Engineer: How does a small protein grip a surface that mixes charged side chains, nonpolar patches and exposed backbone? That is the problem this site on antibiotic biosynthesis monooxygenase poses for an 81-residue minibinder.

The target is: MSSSSSIEAEAIDHADRSGEPVREAVVAGDARARTVVLTGKLRCADEEQAARVRTHLPRHIELSRAEPGCLSFEVTVTSDPLVWRVEETFVDEAAFAAHQERVAASLWGRQTQGIERSYEIR

The starting binder is: MREEEFRELLRSAEKIMEILRREGFRGFMLAFQQAGNDYDDFTEEDARAVRAASESLPPAQREALQRLARAALRRARELRQ

In silico complex, binder last:
């Protein structure tokens, strides 16, 4: 039974040098300022691509959610059966890069090569 | 940034640093990811350029960029085997 809120980072001010802001401008949003949010669409060109997504997506989601820095990972089909909505959140840029490294070597990465991706990152 | 434009720029640390300045670190990561499923022409020279450009970044960003370069190079070597 494990529960952790690893996105609650604390900002620490070691010394008050008088006039230097103590990171207070970002304390409440510090974890959000470091988090990586990727959103967008995975757009299959035909049924062959969509079948590969359907086959390999469950394992991809499972493995992604198991990554230490993955905060959320949602990939769901839209009303268009060739198109999936993608929403992924990672604790920081290193966690996102580790995810990308794993995906590049993964069966998911190989089986979905060439499928159009229209993403934004925040 | 478009995939073809991005690939042309990976040959030079100077050009990579210019993209980082213009698009920000996260914009560069997104371009890298969008190109990443098709890294068949990524070379050791490209990886060297990325690593050189990363030296000017904060530690977390440097590590992230170096991971991306390793992943791309490993994928490209696998395809060339």

Analyst: Every structure here, and every gain or loss, is computed rather than measured. Each trial edits the template, meaning the best binder so far.

Engineer: Would Phe25 to Leu with Arg26 to Glu raise or lower binding?

Analyst: Lower it sharply, the prediction says. Arg26, in binder helix 3, hydrogen-bonds to the target backbone at Ala33, Arg34, Thr35 and Arg122 and forms a salt bridge with target Glu93, against which Phe25 rests. The variant has no reliable pose, but glutamate cannot donate those bonds and plausibly repels Glu93.

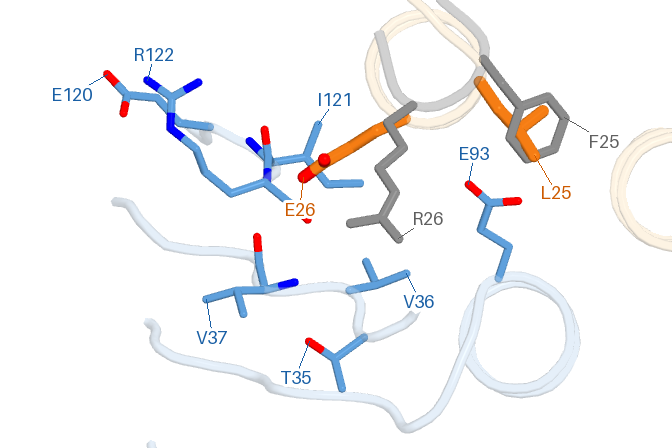
Arg26 to Glu and Phe25 to Leu overlaid on the template pose near target Thr35, Glu93 and Arg122, with old side chains gray, new ones orange and target residues blue. In every panel, a dashed line is a polar contact in that particular model; the discussion ignores those that don't recur across predictions.

Engineer: Would Leu30 to Val with Glu78 to Phe bind weaker or stronger?

Analyst: Weaker is the prediction, with placement uncertain. Leu30 lies against the target strand from Tyr119 to Ile121, and Glu78 pairs with target Arg110. Valine may fall short of the strand, and phenylalanine cannot form a salt bridge.

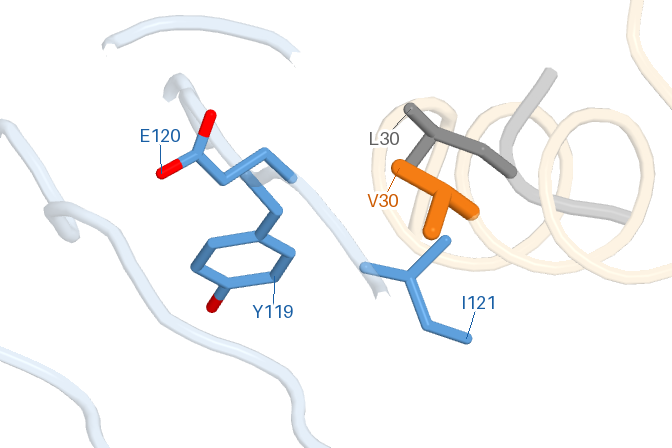
Leu30 to Val beside target Tyr119, Glu120 and Ile121.

Engineer: How does Asp38 to Asn with Ala60 to Glu look?

Analyst: Promising: predicted binding improves, and this becomes the template. Loop residue 38 grazes target Gln113 before and after, adding Gly114. Position 60, previously without a steady partner, brings negative charge near target Asp92, and binder Gln33 loses its hydrogen bond to target Gln100. These contacts do not explain the gain.

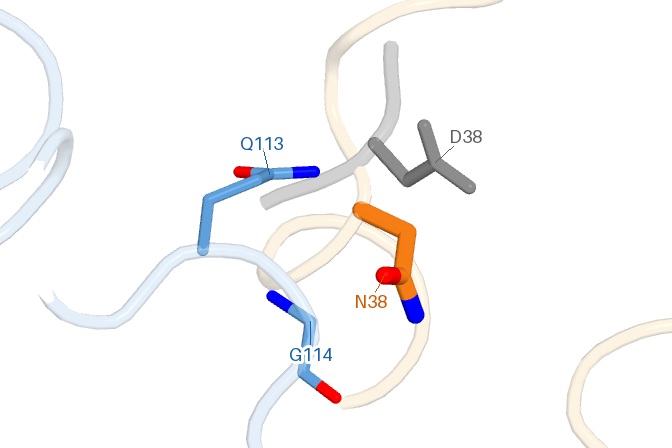
Asp38 to Asn beside target Gln113 and Gly114.

Engineer: Would Arg26 to Glu with Gln34 to Phe raise or lower binding?

Analyst: Lower it greatly, as modelled, with no dependable pose. Arg26 again gives up its network, while phenylalanine cannot replace Gln34's hydrogen bond to the backbone of target Arg117. Either loss could matter.

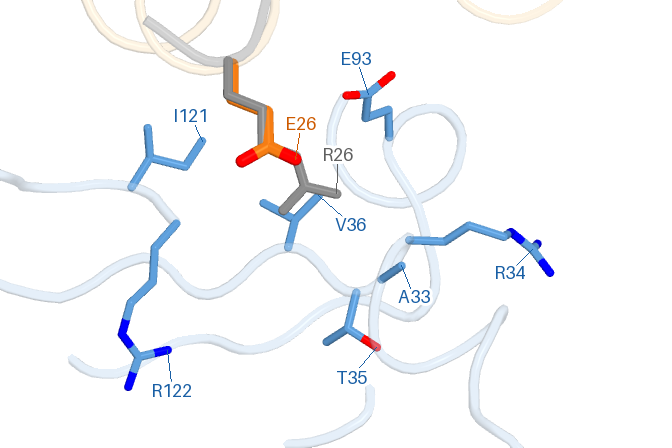
Arg26 to Glu overlaid on the template pose near target Ala33, Glu93 and Arg122.

Engineer: Is Met29 to Trp with Ala64 to Ile weaker or stronger?

Analyst: Much weaker, by prediction. Met29 rests against target Phe96, and Ala64 skims target Glu93 and Ala97. The new contacts are unresolved, but the added bulk may hold the surfaces apart.

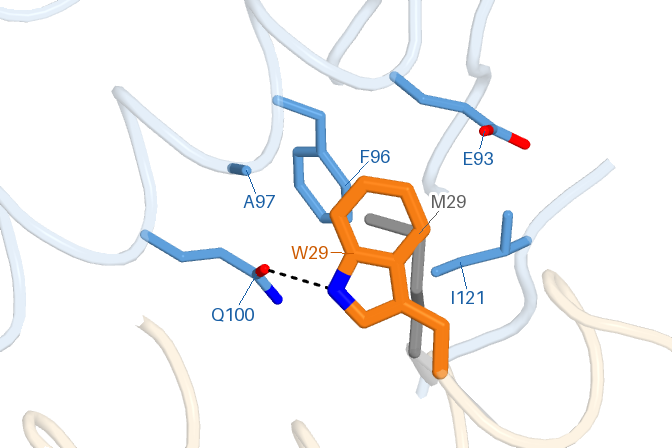
Met29 to Trp beside target Glu93, Phe96 and Ala97.

Engineer: How does Leu30 to Phe with Glu60 to Arg look?

Analyst: Very poor; computed binding falls steeply, and no clear pose emerges. Arginine should relieve the like-charge pairing with target Asp92, so I suspect phenylalanine fits badly in leucine's place along target Tyr119 to Ile121, though neither edit is isolated.

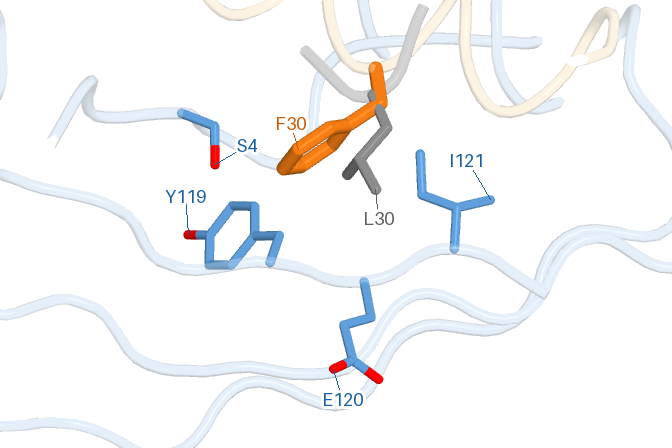
Leu30 to Phe beside target Tyr119, Glu120 and Ile121.

Engineer: Would Leu9 to Ala with Phe25 to Val raise or lower binding?

Analyst: A large rise is predicted, so both join the template. Position 9 has no steady target contact either way, and valine only brushes target Glu93, where phenylalanine packed. Binder Arg67 gains packing against target Ala98, and binder Glu60 is no longer close to target Asp92. Smaller side chains may let the helices settle better, but the credit is unassigned.

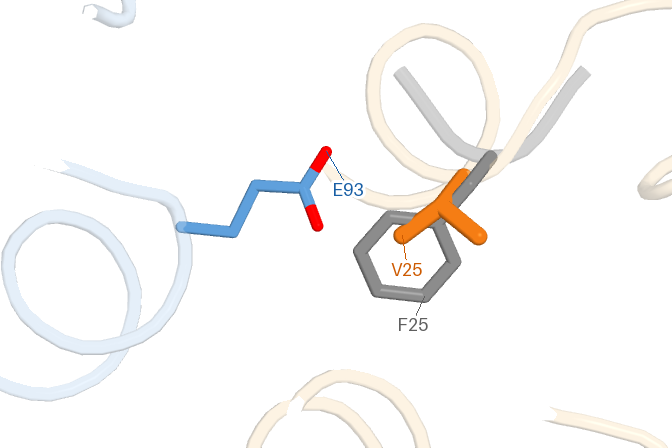
Phe25 to Val beside target Glu93.

Engineer: Would Gln34 to Asn with Ala71 to Lys bind weaker or stronger?

Analyst: Far weaker, as computed, without a trustworthy pose. Asparagine may be too short for Gln34's bond to the backbone of target Arg117. Ala71 sits against target Glu101, where lysine may lack room despite its complementary charge.

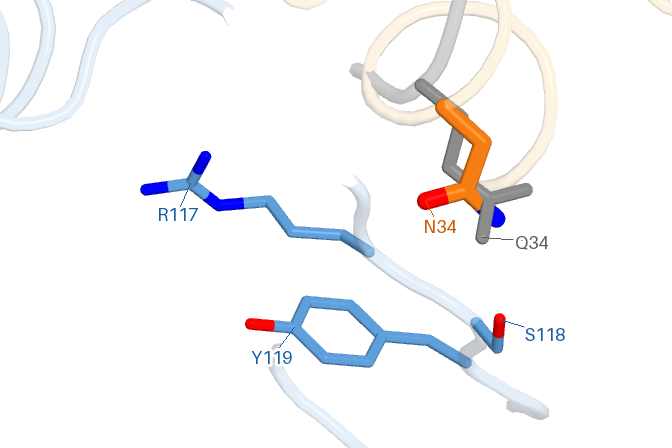
Gln34 to Asn overlaid on the template pose near target Arg117, Ser118 and Tyr119.

Engineer: How does Ala64 to Arg with Leu79 to Met look?

Analyst: Poor; predicted binding deteriorates badly, and placement is uncertain. Ala64 lightly touches target Glu93 and Ala97, as Leu79 does target Gln113. Arginine, like isoleucine earlier, may overcrowd position 64.

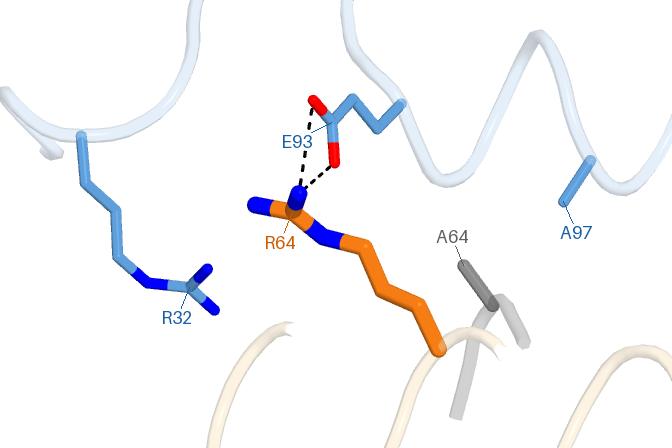
Ala64 to Arg beside target Arg32, Glu93 and Ala97.

Engineer: Would Gln61 to Asp with Leu79 to Tyr raise or lower binding?

Analyst: A steep drop is expected. Gln61's hydrogen bond to target Glu93 gives way to neighbouring negative charges, a likely penalty. Tyr79 also loses leucine's light touch on target Gln113, and binder Arg26 loses its bond to target Ala33, although binder Gln33 regains its bond to target Gln100.

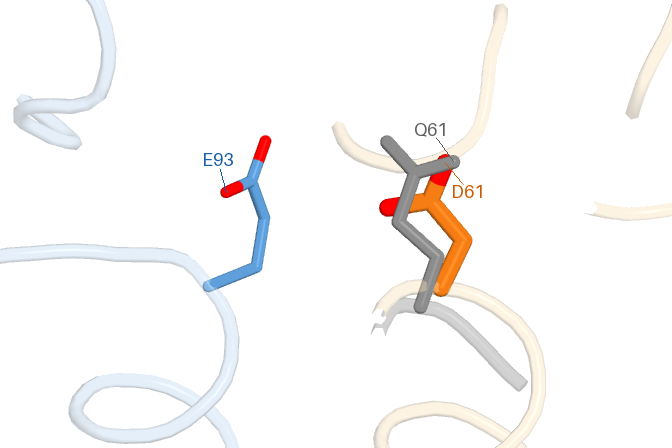
Gln61 to Asp beside target Glu93.

Engineer: Is Arg67 to Met with Arg75 to Ala weaker or stronger?

Analyst: Weaker, by prediction. Met67 keeps the packing against target Ala97, Ala98 and Glu101 but forfeits the salt bridge to Glu101. Ala75 merely grazes target Ala104, whereas arginine bonded to target Gln113 and leaned on the like-charged Arg110. Packing alone apparently cannot replace those polar links.

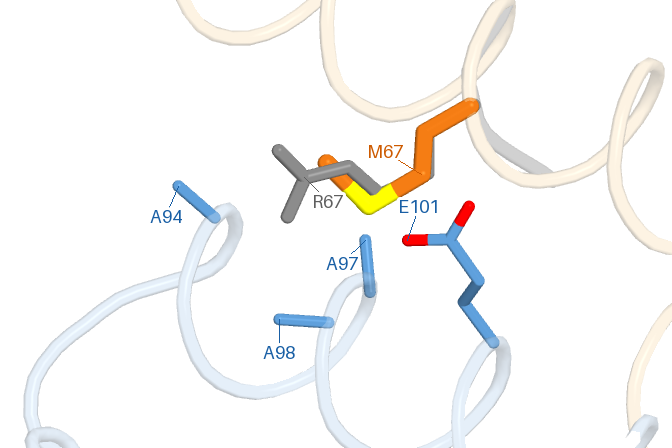
Arg67 to Met beside target Ala97, Ala98 and Glu101.

Engineer: How does Gln33 to Asn with Arg75 to Tyr look?

Analyst: Very poor; modelled binding drops heavily, with no settled pose. Gln33 only skims target Phe96, Gln100 and Tyr119, but asparagine suits helices less well. Tyrosine may also fail to reproduce Arg75's bond to target Gln113.

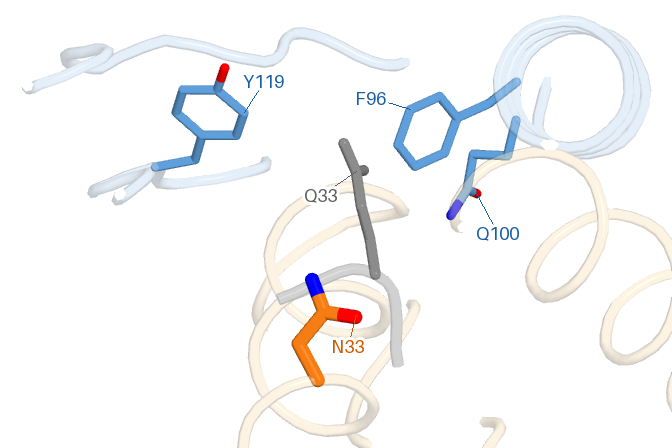
Gln33 to Asn overlaid on the template pose near target Phe96, Gln100 and Tyr119.

Engineer: Would Met29 to Lys with Arg75 to Gly raise or lower binding?

Analyst: Lower it greatly, in a prediction that leaves the pose unclear. Met29 covers target Glu93, Phe96 and Ala97, so lysine may bury charge against a partly nonpolar patch. Glycine removes the side chain reaching target Arg110 and Gln113 and may loosen binder helix 5.

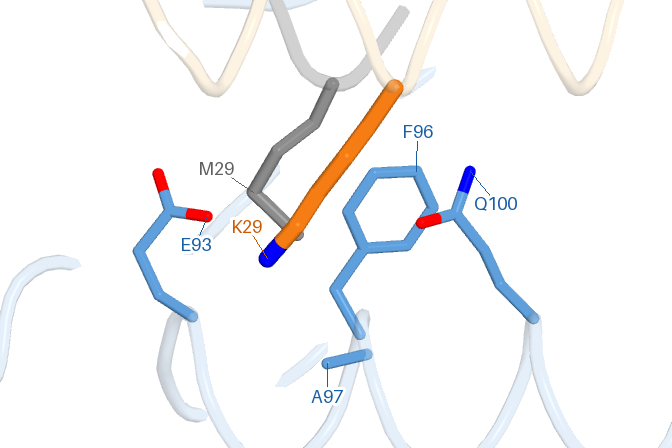
Met29 to Lys beside target Glu93, Phe96 and Ala97.

Engineer: Would Arg26 to Gln with Gly27 to Asn bind weaker or stronger?

Analyst: Much weaker is expected, with no reliable placement. Glutamine can donate hydrogen bonds but lacks arginine's reach and its charge for target Glu93. Asparagine may also crowd target Ile121, which Gly27 just touches.

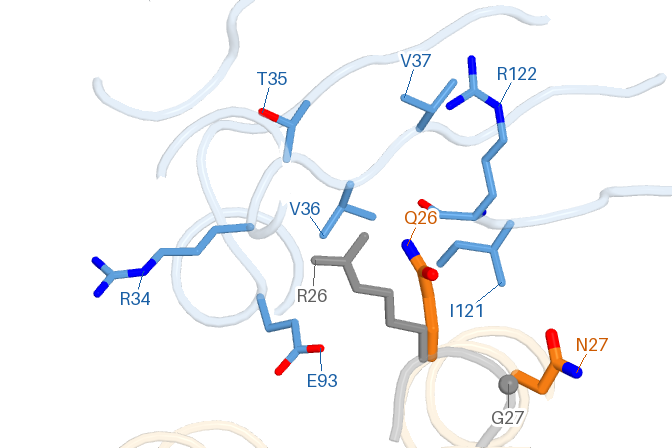
Arg26 to Gln and Gly27 to Asn overlaid on the template pose near target Glu93, Ile121 and Arg122.

Engineer: How does Asn37 to Met with Ala64 to Gly look?

Analyst: Poor; predicted binding falls sharply. Position 37 trades a faint contact with target Ile115 for others with Val103 and Gln113, keeping Arg117. Gly64 still grazes target Ala97 but loses Glu93. Such small shifts hardly explain the drop; glycine may destabilize the helix.

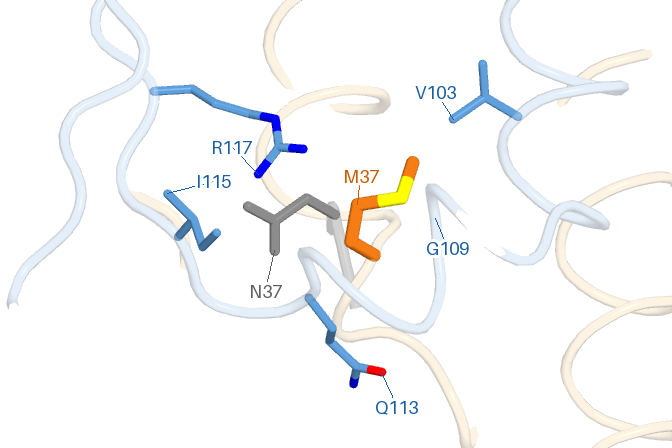
Asn37 to Met beside target Val103, Gln113 and Arg117.

Engineer: Would Glu45 to Ala with Asp46 to Glu raise or lower binding?

Analyst: Raise it, as computed, and both enter the template. Neither position has a steady target contact before or after, so contacts offer no explanation. Both new residues favor helices and might steady binder helix 4.

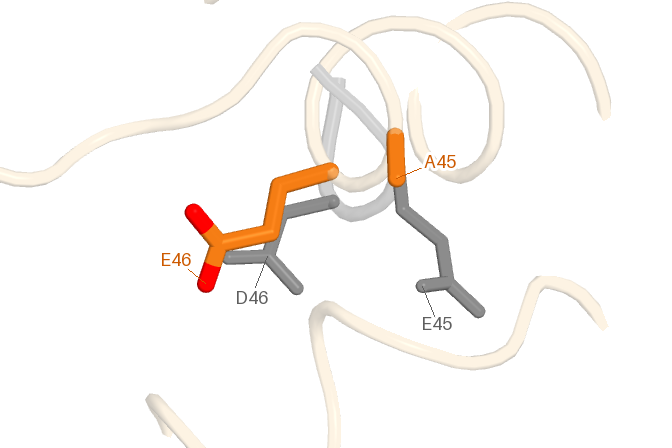
Glu45 to Ala and Asp46 to Glu, with no target residue near enough to draw.

Engineer: Is Val25 to Asn with Met29 to Phe weaker or stronger?

Analyst: Far weaker, by prediction, with the pose unresolved. Met29 fits against target Glu93, Phe96 and Ala97, and a rigid ring may not follow that contour. Val25 only brushes Glu93, but asparagine could unsettle the binder helix.

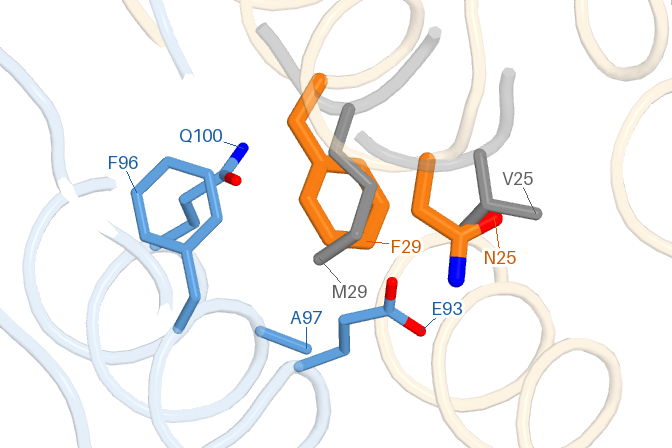
Met29 to Phe and Val25 to Asn overlaid on the template pose near target Glu93, Phe96 and Ala97.

Engineer: How does Gln61 to Lys with Arg67 to Lys look?

Analyst: Very poor; computed binding deteriorates greatly, with no convincing pose. Gln61 bonds to target Glu93, and Arg67 pairs with target Glu101. Lysine complements both in charge, so shape and hydrogen-bond geometry probably matter too.

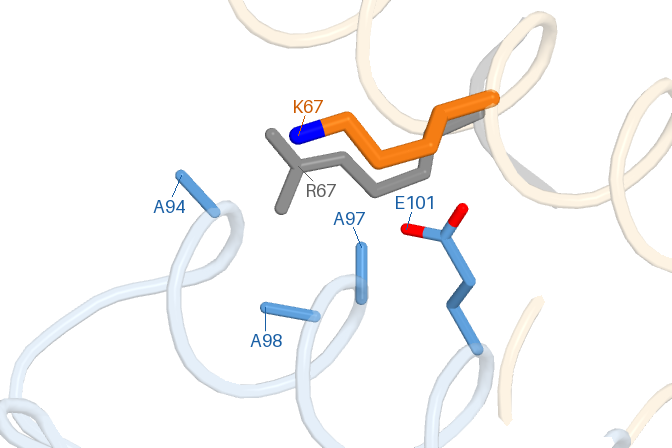
Arg67 to Lys beside target Ala97, Ala98 and Glu101.

Engineer: Which design comes out best?

Analyst: The one carrying Leu9 to Ala, Phe25 to Val, Asp38 to Asn, Glu45 to Ala, Asp46 to Glu and Ala60 to Glu, which is predicted to bind far better than the start.

Its sequence is: MREEEFREALRSAEKIMEILRREGVRGFMLAFQQAGNNYDDFTEAEARAVRAASESLPPEQREALQRLARAALRRARELRQ

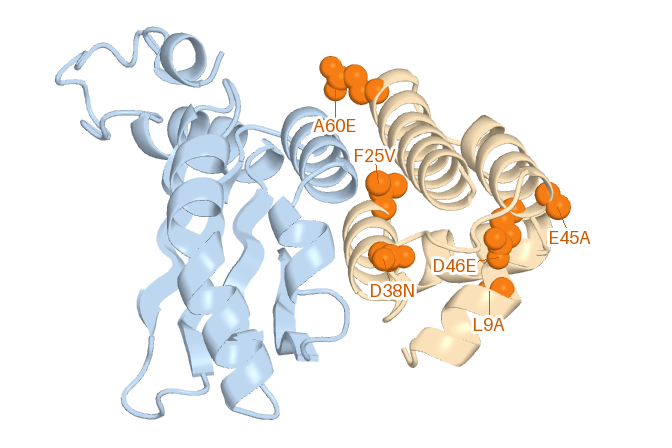
The final complex, with the target pale blue, the binder pale orange and side chains that differ from the start as orange spheres.

Engineer: What does this target want from a binder?

Analyst: In binder helix 3, the predictions favor Arg26 joining the target backbone and Glu93, flexible, nonpolar Met29 against target Phe96, Leu30 along the target strand, and Gln34 reaching the backbone of target Arg117. In helix 5, they favor neutral Gln61 beside target Glu93, Arg67 and Arg74 pairing with target Glu101, Leu68 against target Ala97, Arg75 reaching the backbone of target Ala104, and alanine at 64 and 71.

Because edits come in pairs, these preferences are inferences, and Leu68 and Arg74 rest on contacts alone. The predictions argue against acids facing target Glu93, rings or charge at 29, bulk at the alanine sites and glycine within helix 5. They favor preserving the central contacts while adjusting the rim and positions away from the interface.